# Minibinder variants against the transcriptional activator LysR

The target is LysR from Pseudomonadota: MKLRHLEIFYAVMTCGSLSRAAEALNISQPAASKALKSAEMRLGFTLFQRVRGKLLPTSEAITLFEKAQSIYQDLDNLRLLADNLARDPRAKITLGWSAKPGG

Starting binder: MLAMLRKFRDDFREEVGTETPVARELLRLIDRYERKIIARGGKASRMDVLALALRIIMQLIEARRRANN

Modelled complex:
């Protein structure tokens, strides 16, 4: 599971639409759609489905998202490390697929 | 299930690098969670492993937004 697969899942869950998630990640909507389909193939279950023309999360996606939100183990330590990493100019975390679209 | 966590750790290492102390500490956190799974007989569900990976991603996204504000 690549980081970009989880990143696109999170973006769609929070933005409510694929086009807005693509904008948030600074990638094209076709690239976002392809990344989401790739994530579902690797997971072996569907994350989103169309219901009355709306893109809604499946029960598996909701379960995954809720479990992630309820993880409390070392939460303060994780938050501190993430803050320090985001502030470190030597850190090369590329969220949103970097400036170079690769696929 | 442990293979998925190890793959996430390897992907994280490739994208973040291991050159900063903070990146090493985050990798140590992932390793600690893997050891907890092994101590429980390696019976973490696939959802539990995916949830940890997603939690780490959520924290990194939020930290990035805080740093940009």

All structures and outcomes here are computed predictions, and none has been confirmed by experiment.

## The target's N-terminal region

Problem: Is predicted binding better after the binder replacement I61D, or not?

Solution: Not better; about unchanged. In binder helix 3, I61 rests against target Y10. Aspartate keeps that contact, adds a hydrogen bond to Y10 and reaches target L95. The new bond may just offset the cost of partly burying a charge. The starting design remains the baseline.

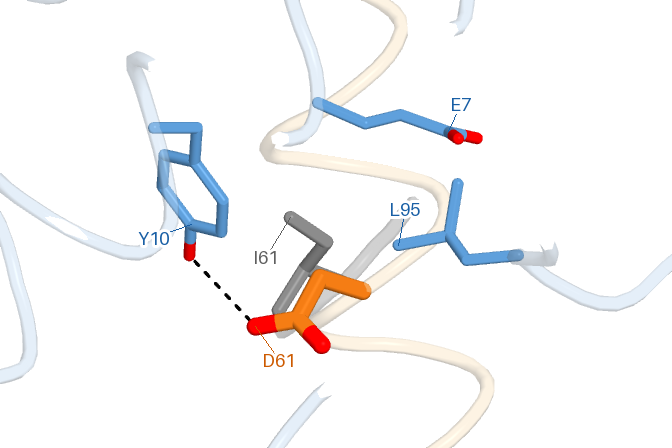
I61D beside target E7, Y10 and L95, with the old side chain gray, the new one orange and target residues blue. Here and below, any dashes link polar atoms that lie close in one sampled model; the description keeps to bonds found in a majority of the models.

Problem: Is the K7E mutant expected to bind the target worse?

Solution: No, far better. In binder helix 1, K7 only grazes target M1. Glutamate lies against M1, hydrogen-bonds to its backbone and forms a salt bridge with target R42. The pose shifts, and binder D11 gains a hydrogen bond to the backbone of target L3. Exchanging a positive charge for a negative one near an arginine probably explains much of the gain. K7E joins the baseline.

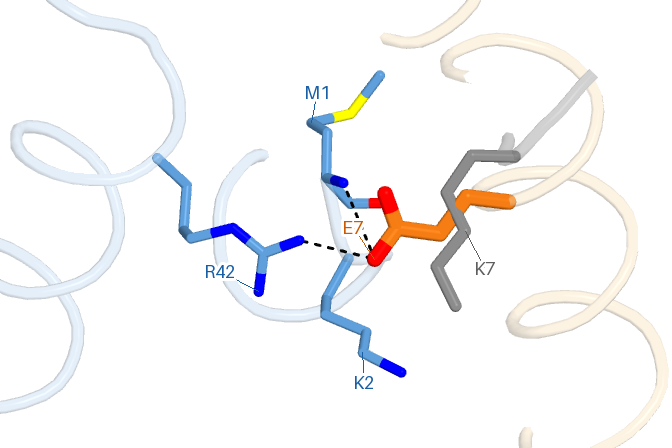
K7E with target M1, K2 and R42.

## Binder helix 2 and the surface around target I71

Problem: What consequence does L52F have for predicted binding?

Solution: Binding becomes stronger. In binder helix 3, L52 sits against target I71, whereas phenylalanine hardly reaches it, and binder R55 loses its contact with target A68. These contacts do not explain the improvement. The baseline now carries K7E/L52F.

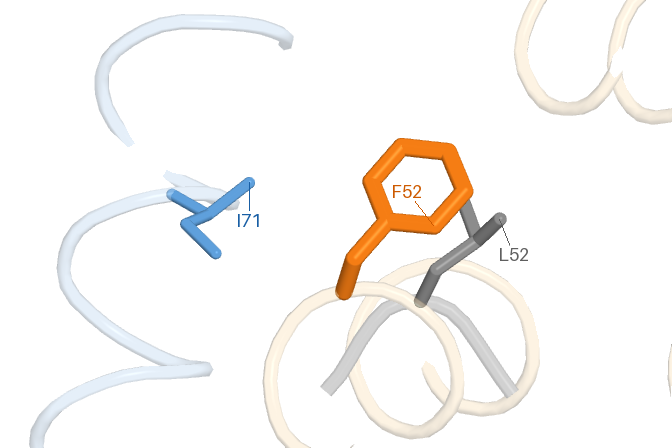
L52F near target I71.

Problem: Is modelled binding better after F52W, or not?

Solution: Not better; much the same. The larger tryptophan restores packing against target I71, but binder R55 and Q59 both lose touch with target Y72. Gains and losses may cancel, and the baseline keeps F52.

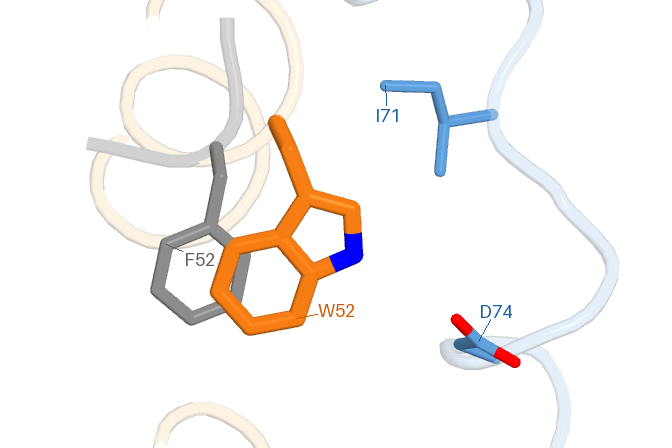
F52W with target I71 and D74.

Problem: Is the A39E mutant predicted to bind worse?

Solution: No, about equally. Neither alanine nor glutamate makes a lasting target contact from this position in binder helix 2, so the added charge presumably has no partner. A39 stays.

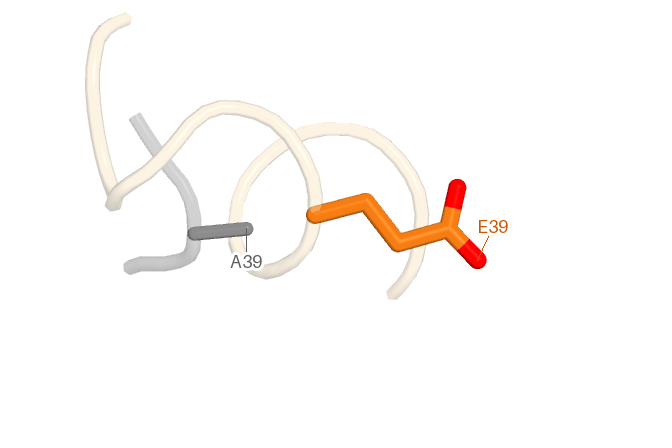
A39E, with no target residue near enough to draw.

Problem: What does E25F do to predicted binding?

Solution: Essentially nothing. In binder helix 2, E25 just brushes target R79. Phenylalanine instead meets target L78, as does binder L29 in this mutant. A ring suits a leucine neighbor, yet the extra nonpolar contact brings no clear benefit, and E25 stays.

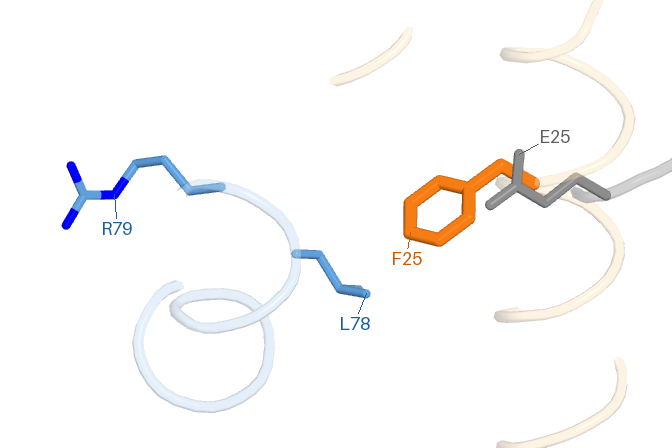
E25F beside target L78 and R79.

Problem: Is computed binding better after R55I, or not?

Solution: It is worse. From binder helix 3, R55 stretches across target I71, Y72 and L75. Isoleucine keeps the first two and picks up target A68 but loses L75. Binder L54 also loses target L64, and binder M58 loses target A68. A short, branched side chain may lack the reach and unsettle its neighbors. R55 is retained.

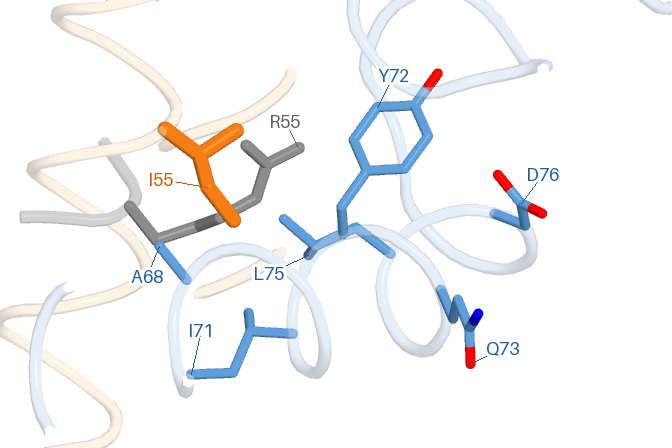
R55I among target A68, I71, Y72, Q73, L75 and D76.

## Binder helix 3 against target L43 and F9

Problem: Is the R46P mutant expected to bind worse?

Solution: Yes, worse. Early in binder helix 3, R46 hydrogen-bonds to the backbone of target L43. Proline cannot donate a hydrogen bond and makes no consistent target contact, while binder F8 and A53 lose target M1. The missing bond is a likely cause, and the baseline keeps R46.

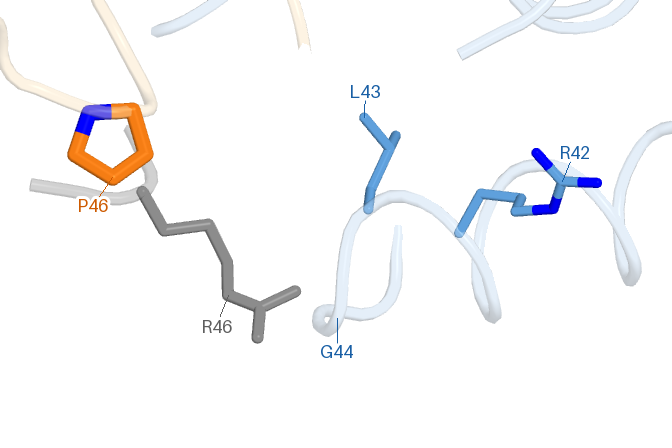
R46P with target R42, L43 and G44.

Problem: What consequence does L54D have for modelled binding?

Solution: Binding becomes weaker. In binder helix 3, L54 nestles among target F9, L64, F65 and A68. Aspartate holds only F9 and A68, and the pose shifts. A short, charged group is probably a poor match for this hydrophobic patch. L54 stays.

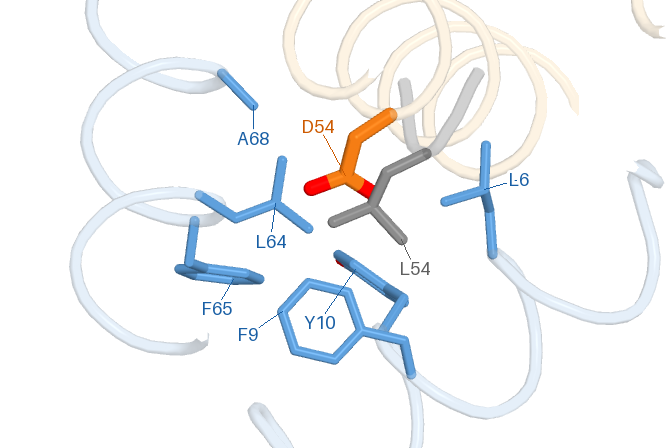
L54D among target L6, F9, Y10, L64, F65 and A68.

Problem: Is predicted binding better after L54I, or not?

Solution: It is far worse. Isoleucine retains target F9, L64 and A68 but trades target F65 for L6. That modest change does not explain a penalty larger than aspartate's. Both replacements lose F65, which suggests that leucine's shape, branching farther from the backbone than isoleucine's, matters beyond its hydrophobicity. The baseline keeps L54.

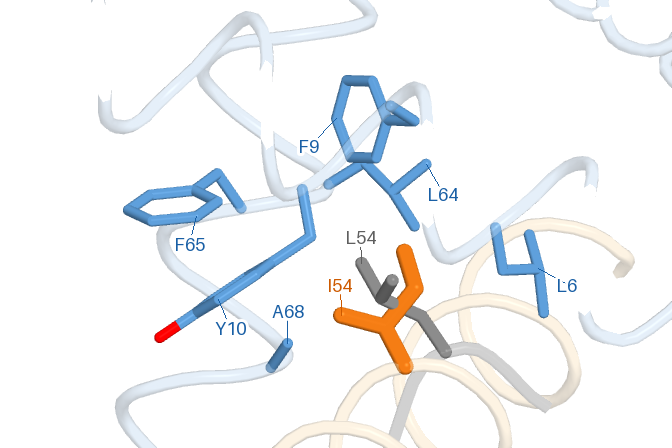
L54I among target L6, F9, Y10, L64, F65 and A68.

## The patch at target L3 and L6

Problem: Is the F8L mutant predicted to bind worse?

Solution: Yes, worse. In binder helix 1, F8 spans target M1, L3 and L6. Leucine reaches only M1, and binder L50 loses its own contact with that residue. The broad ring seems to cover this nonpolar surface better, and F8 stays.

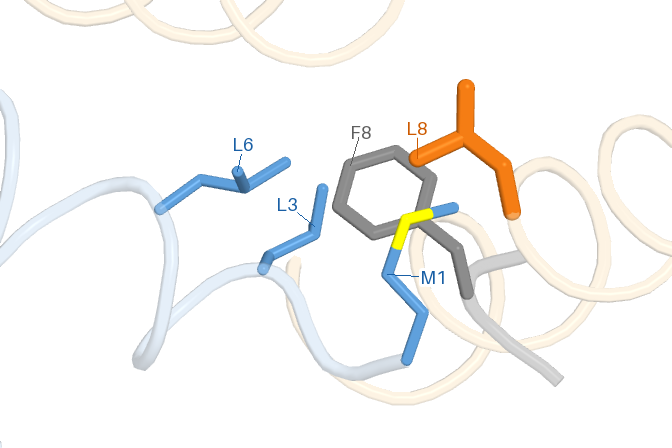
F8L with target M1, L3 and L6.

Problem: How does I57P affect computed binding?

Solution: Binding becomes weaker. Proline touches the same target residues as isoleucine, L3, L6 and E7, but the pose shifts and binder M4, F8 and A53 all lose target M1. Lacking a backbone NH, proline may distort the middle of binder helix 3. The replacement is not kept.

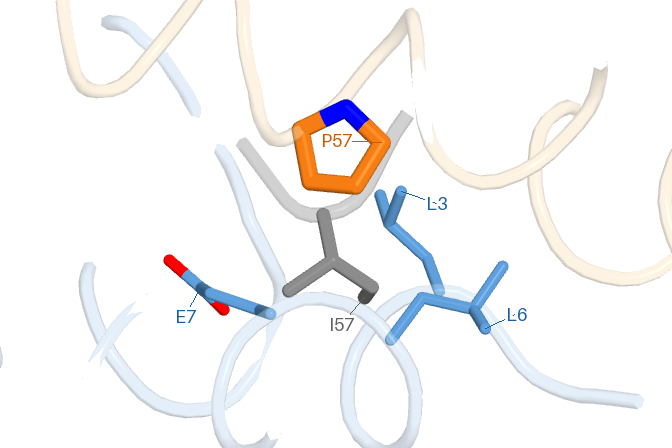
I57P beside target L3, L6 and E7.

## The later turns of binder helix 3

Problem: Is modelled binding better after M58F, or not?

Solution: Not better; about unchanged. Binder M58 contacts target Y10, F65 and A68. Phenylalanine keeps these and adds target Q69, while the pose shifts and binder A53 and Q59 lose contacts. The site appears to accept either large nonpolar residue. M58 stays.

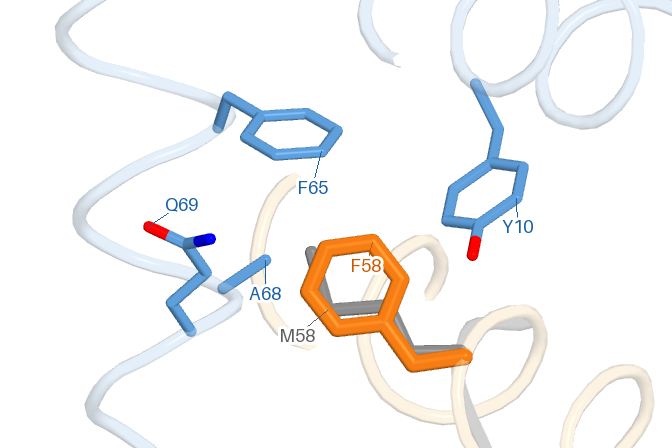
M58F with target Y10, F65, A68 and Q69.

Problem: Is the R66M mutant expected to bind worse?

Solution: No, about equally. Near the binder's C-terminus, neither the baseline's arginine nor methionine holds a stable target contact, which is probably why removing the charge matters little. R66 stays.

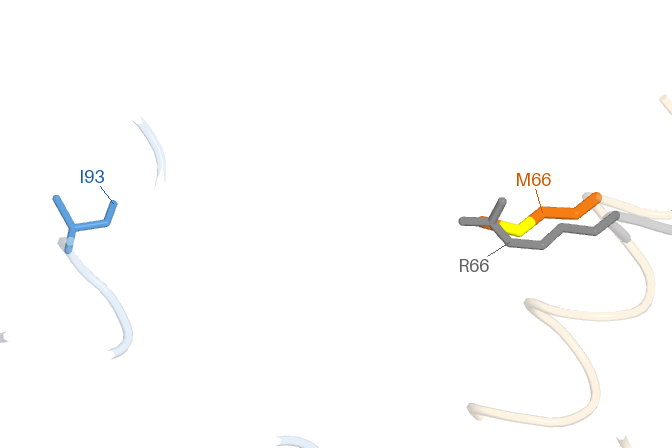
R66M near target I93.

## Binder helices 1 and 3 along the target

Problem: What consequence does I57V have for predicted binding?

Solution: Binding becomes stronger. Valine, one carbon smaller, keeps target L6 and E7 and gives up target L3. No new contact accounts for the gain; valine may simply fit more comfortably while preserving the backbone hydrogen bonding that proline interrupts. The baseline becomes K7E/L52F/I57V.

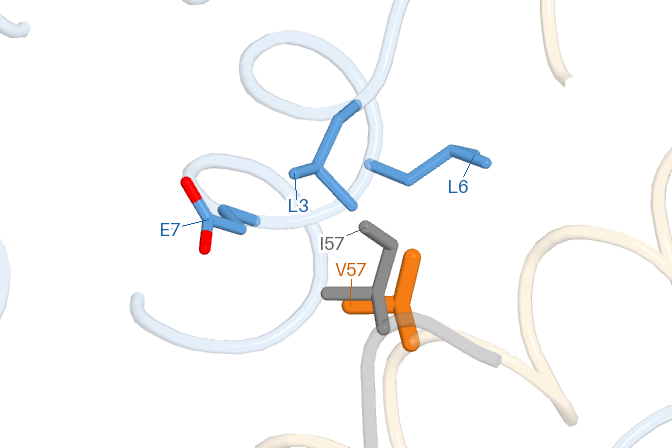
I57V beside target L3, L6 and E7.

Problem: Is computed binding better after F8I, or not?

Solution: It is worse. In this baseline, binder F8 lies against target L3 and L6. Isoleucine touches only target M1, the pose shifts, and binder L54 also loses L6. As with leucine, an aliphatic side chain appears unable to stand in for the ring. F8 is retained.

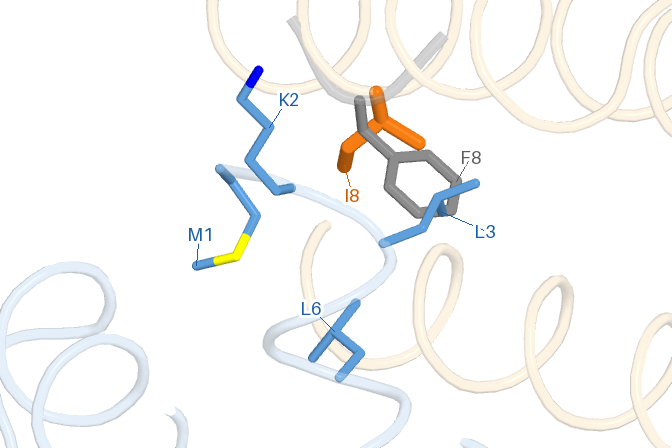
F8I with target M1, K2, L3 and L6.

Problem: Is the Q59M mutant predicted to bind worse?

Solution: No, about equally. In binder helix 3, Q59 has no persistent target contact in this baseline, whereas methionine settles against target L75 and L78. The chemistry matches, but as with E25F, packing near L78 seems to add little. Q59 stays.

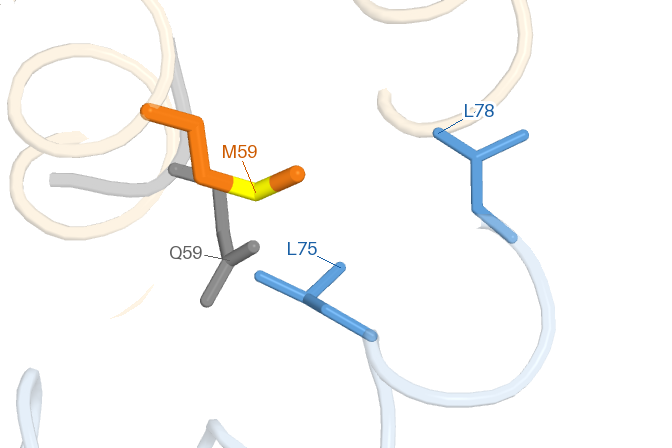
Q59M beside target L75 and L78.

Problem: What does A53M do to modelled binding?

Solution: It leaves binding about the same. In binder helix 3, A53 only skims target L6. Methionine reaches target M1, but binder L50 loses M1 and binder L54 loses L6. The longer side chain may merely redistribute the packing. A53 stays.

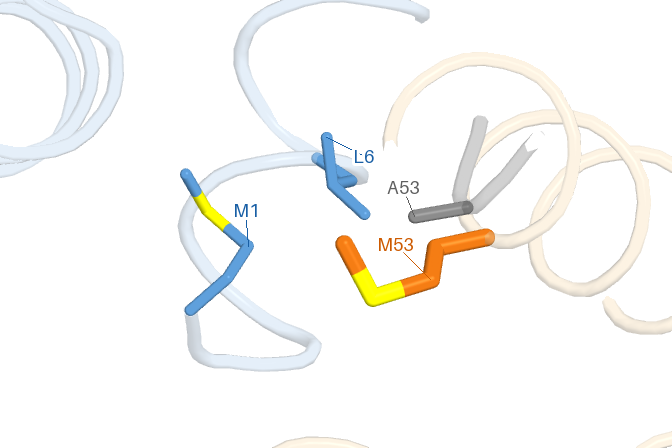
A53M with target M1 and L6.

Problem: Is predicted binding better after F8M, or not?

Solution: It is worse. Methionine gives up the ring's contacts with target L3 and L6 and scarcely meets target M1. The pose shifts, and binder E7 loses its hydrogen bond to the M1 backbone, although binder D11 gains one. Flexibility seems no substitute for the ring's shape, and F8 stays.

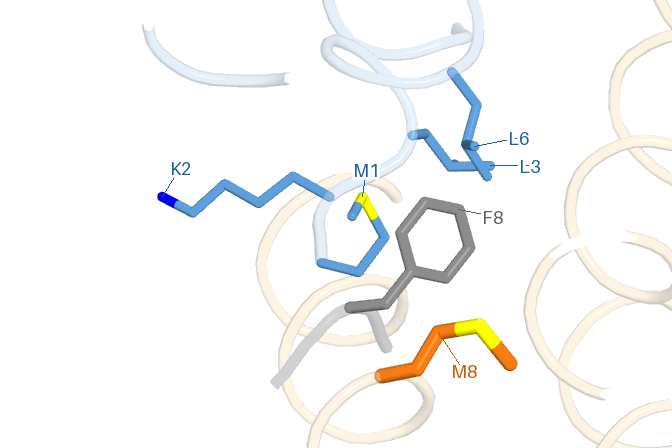
F8M with target M1, K2, L3 and L6.

## The whole interface

The best design carries K7E/L52F/I57V and is predicted to bind far better than the start.

Its sequence: MLAMLREFRDDFREEVGTETPVARELLRLIDRYERKIIARGGKASRMDVLAFALRIVMQLIEARRRANN

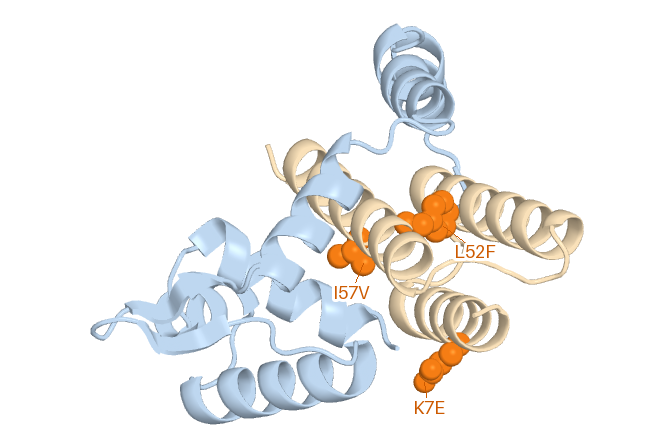
The final complex, with the target pale blue, the binder pale orange and the K7E/L52F/I57V side chains as orange spheres.

The predictions favor a binder that holds the target's N-terminal region with helix 1 and lays helix 3 across the neighboring hydrophobic surface. In helix 1, they favor glutamate at position 7, facing target M1 and R42, and phenylalanine at 8, covering target L3 and L6. In helix 3, they favor leucine at 54 against target F9, L64, F65 and A68, and a compact valine at 57. Arginine suits both 46, where it bonds to the target backbone, and 55, where it lies against target I71. Phenylalanine is preferred to leucine at 52 for reasons the contacts leave open, with tryptophan about as good.

The replacements to avoid, according to the predictions, are leucine, isoleucine or methionine at binder position 8, aspartate and especially isoleucine at 54, isoleucine at 55, and proline at 46 or 57. Those tried at 25, 39, 53, 58, 59, 61 and 66 make little difference, even when they add contacts. Against this target, matching charge and side-chain shape appears to count for more than adding nonpolar surface.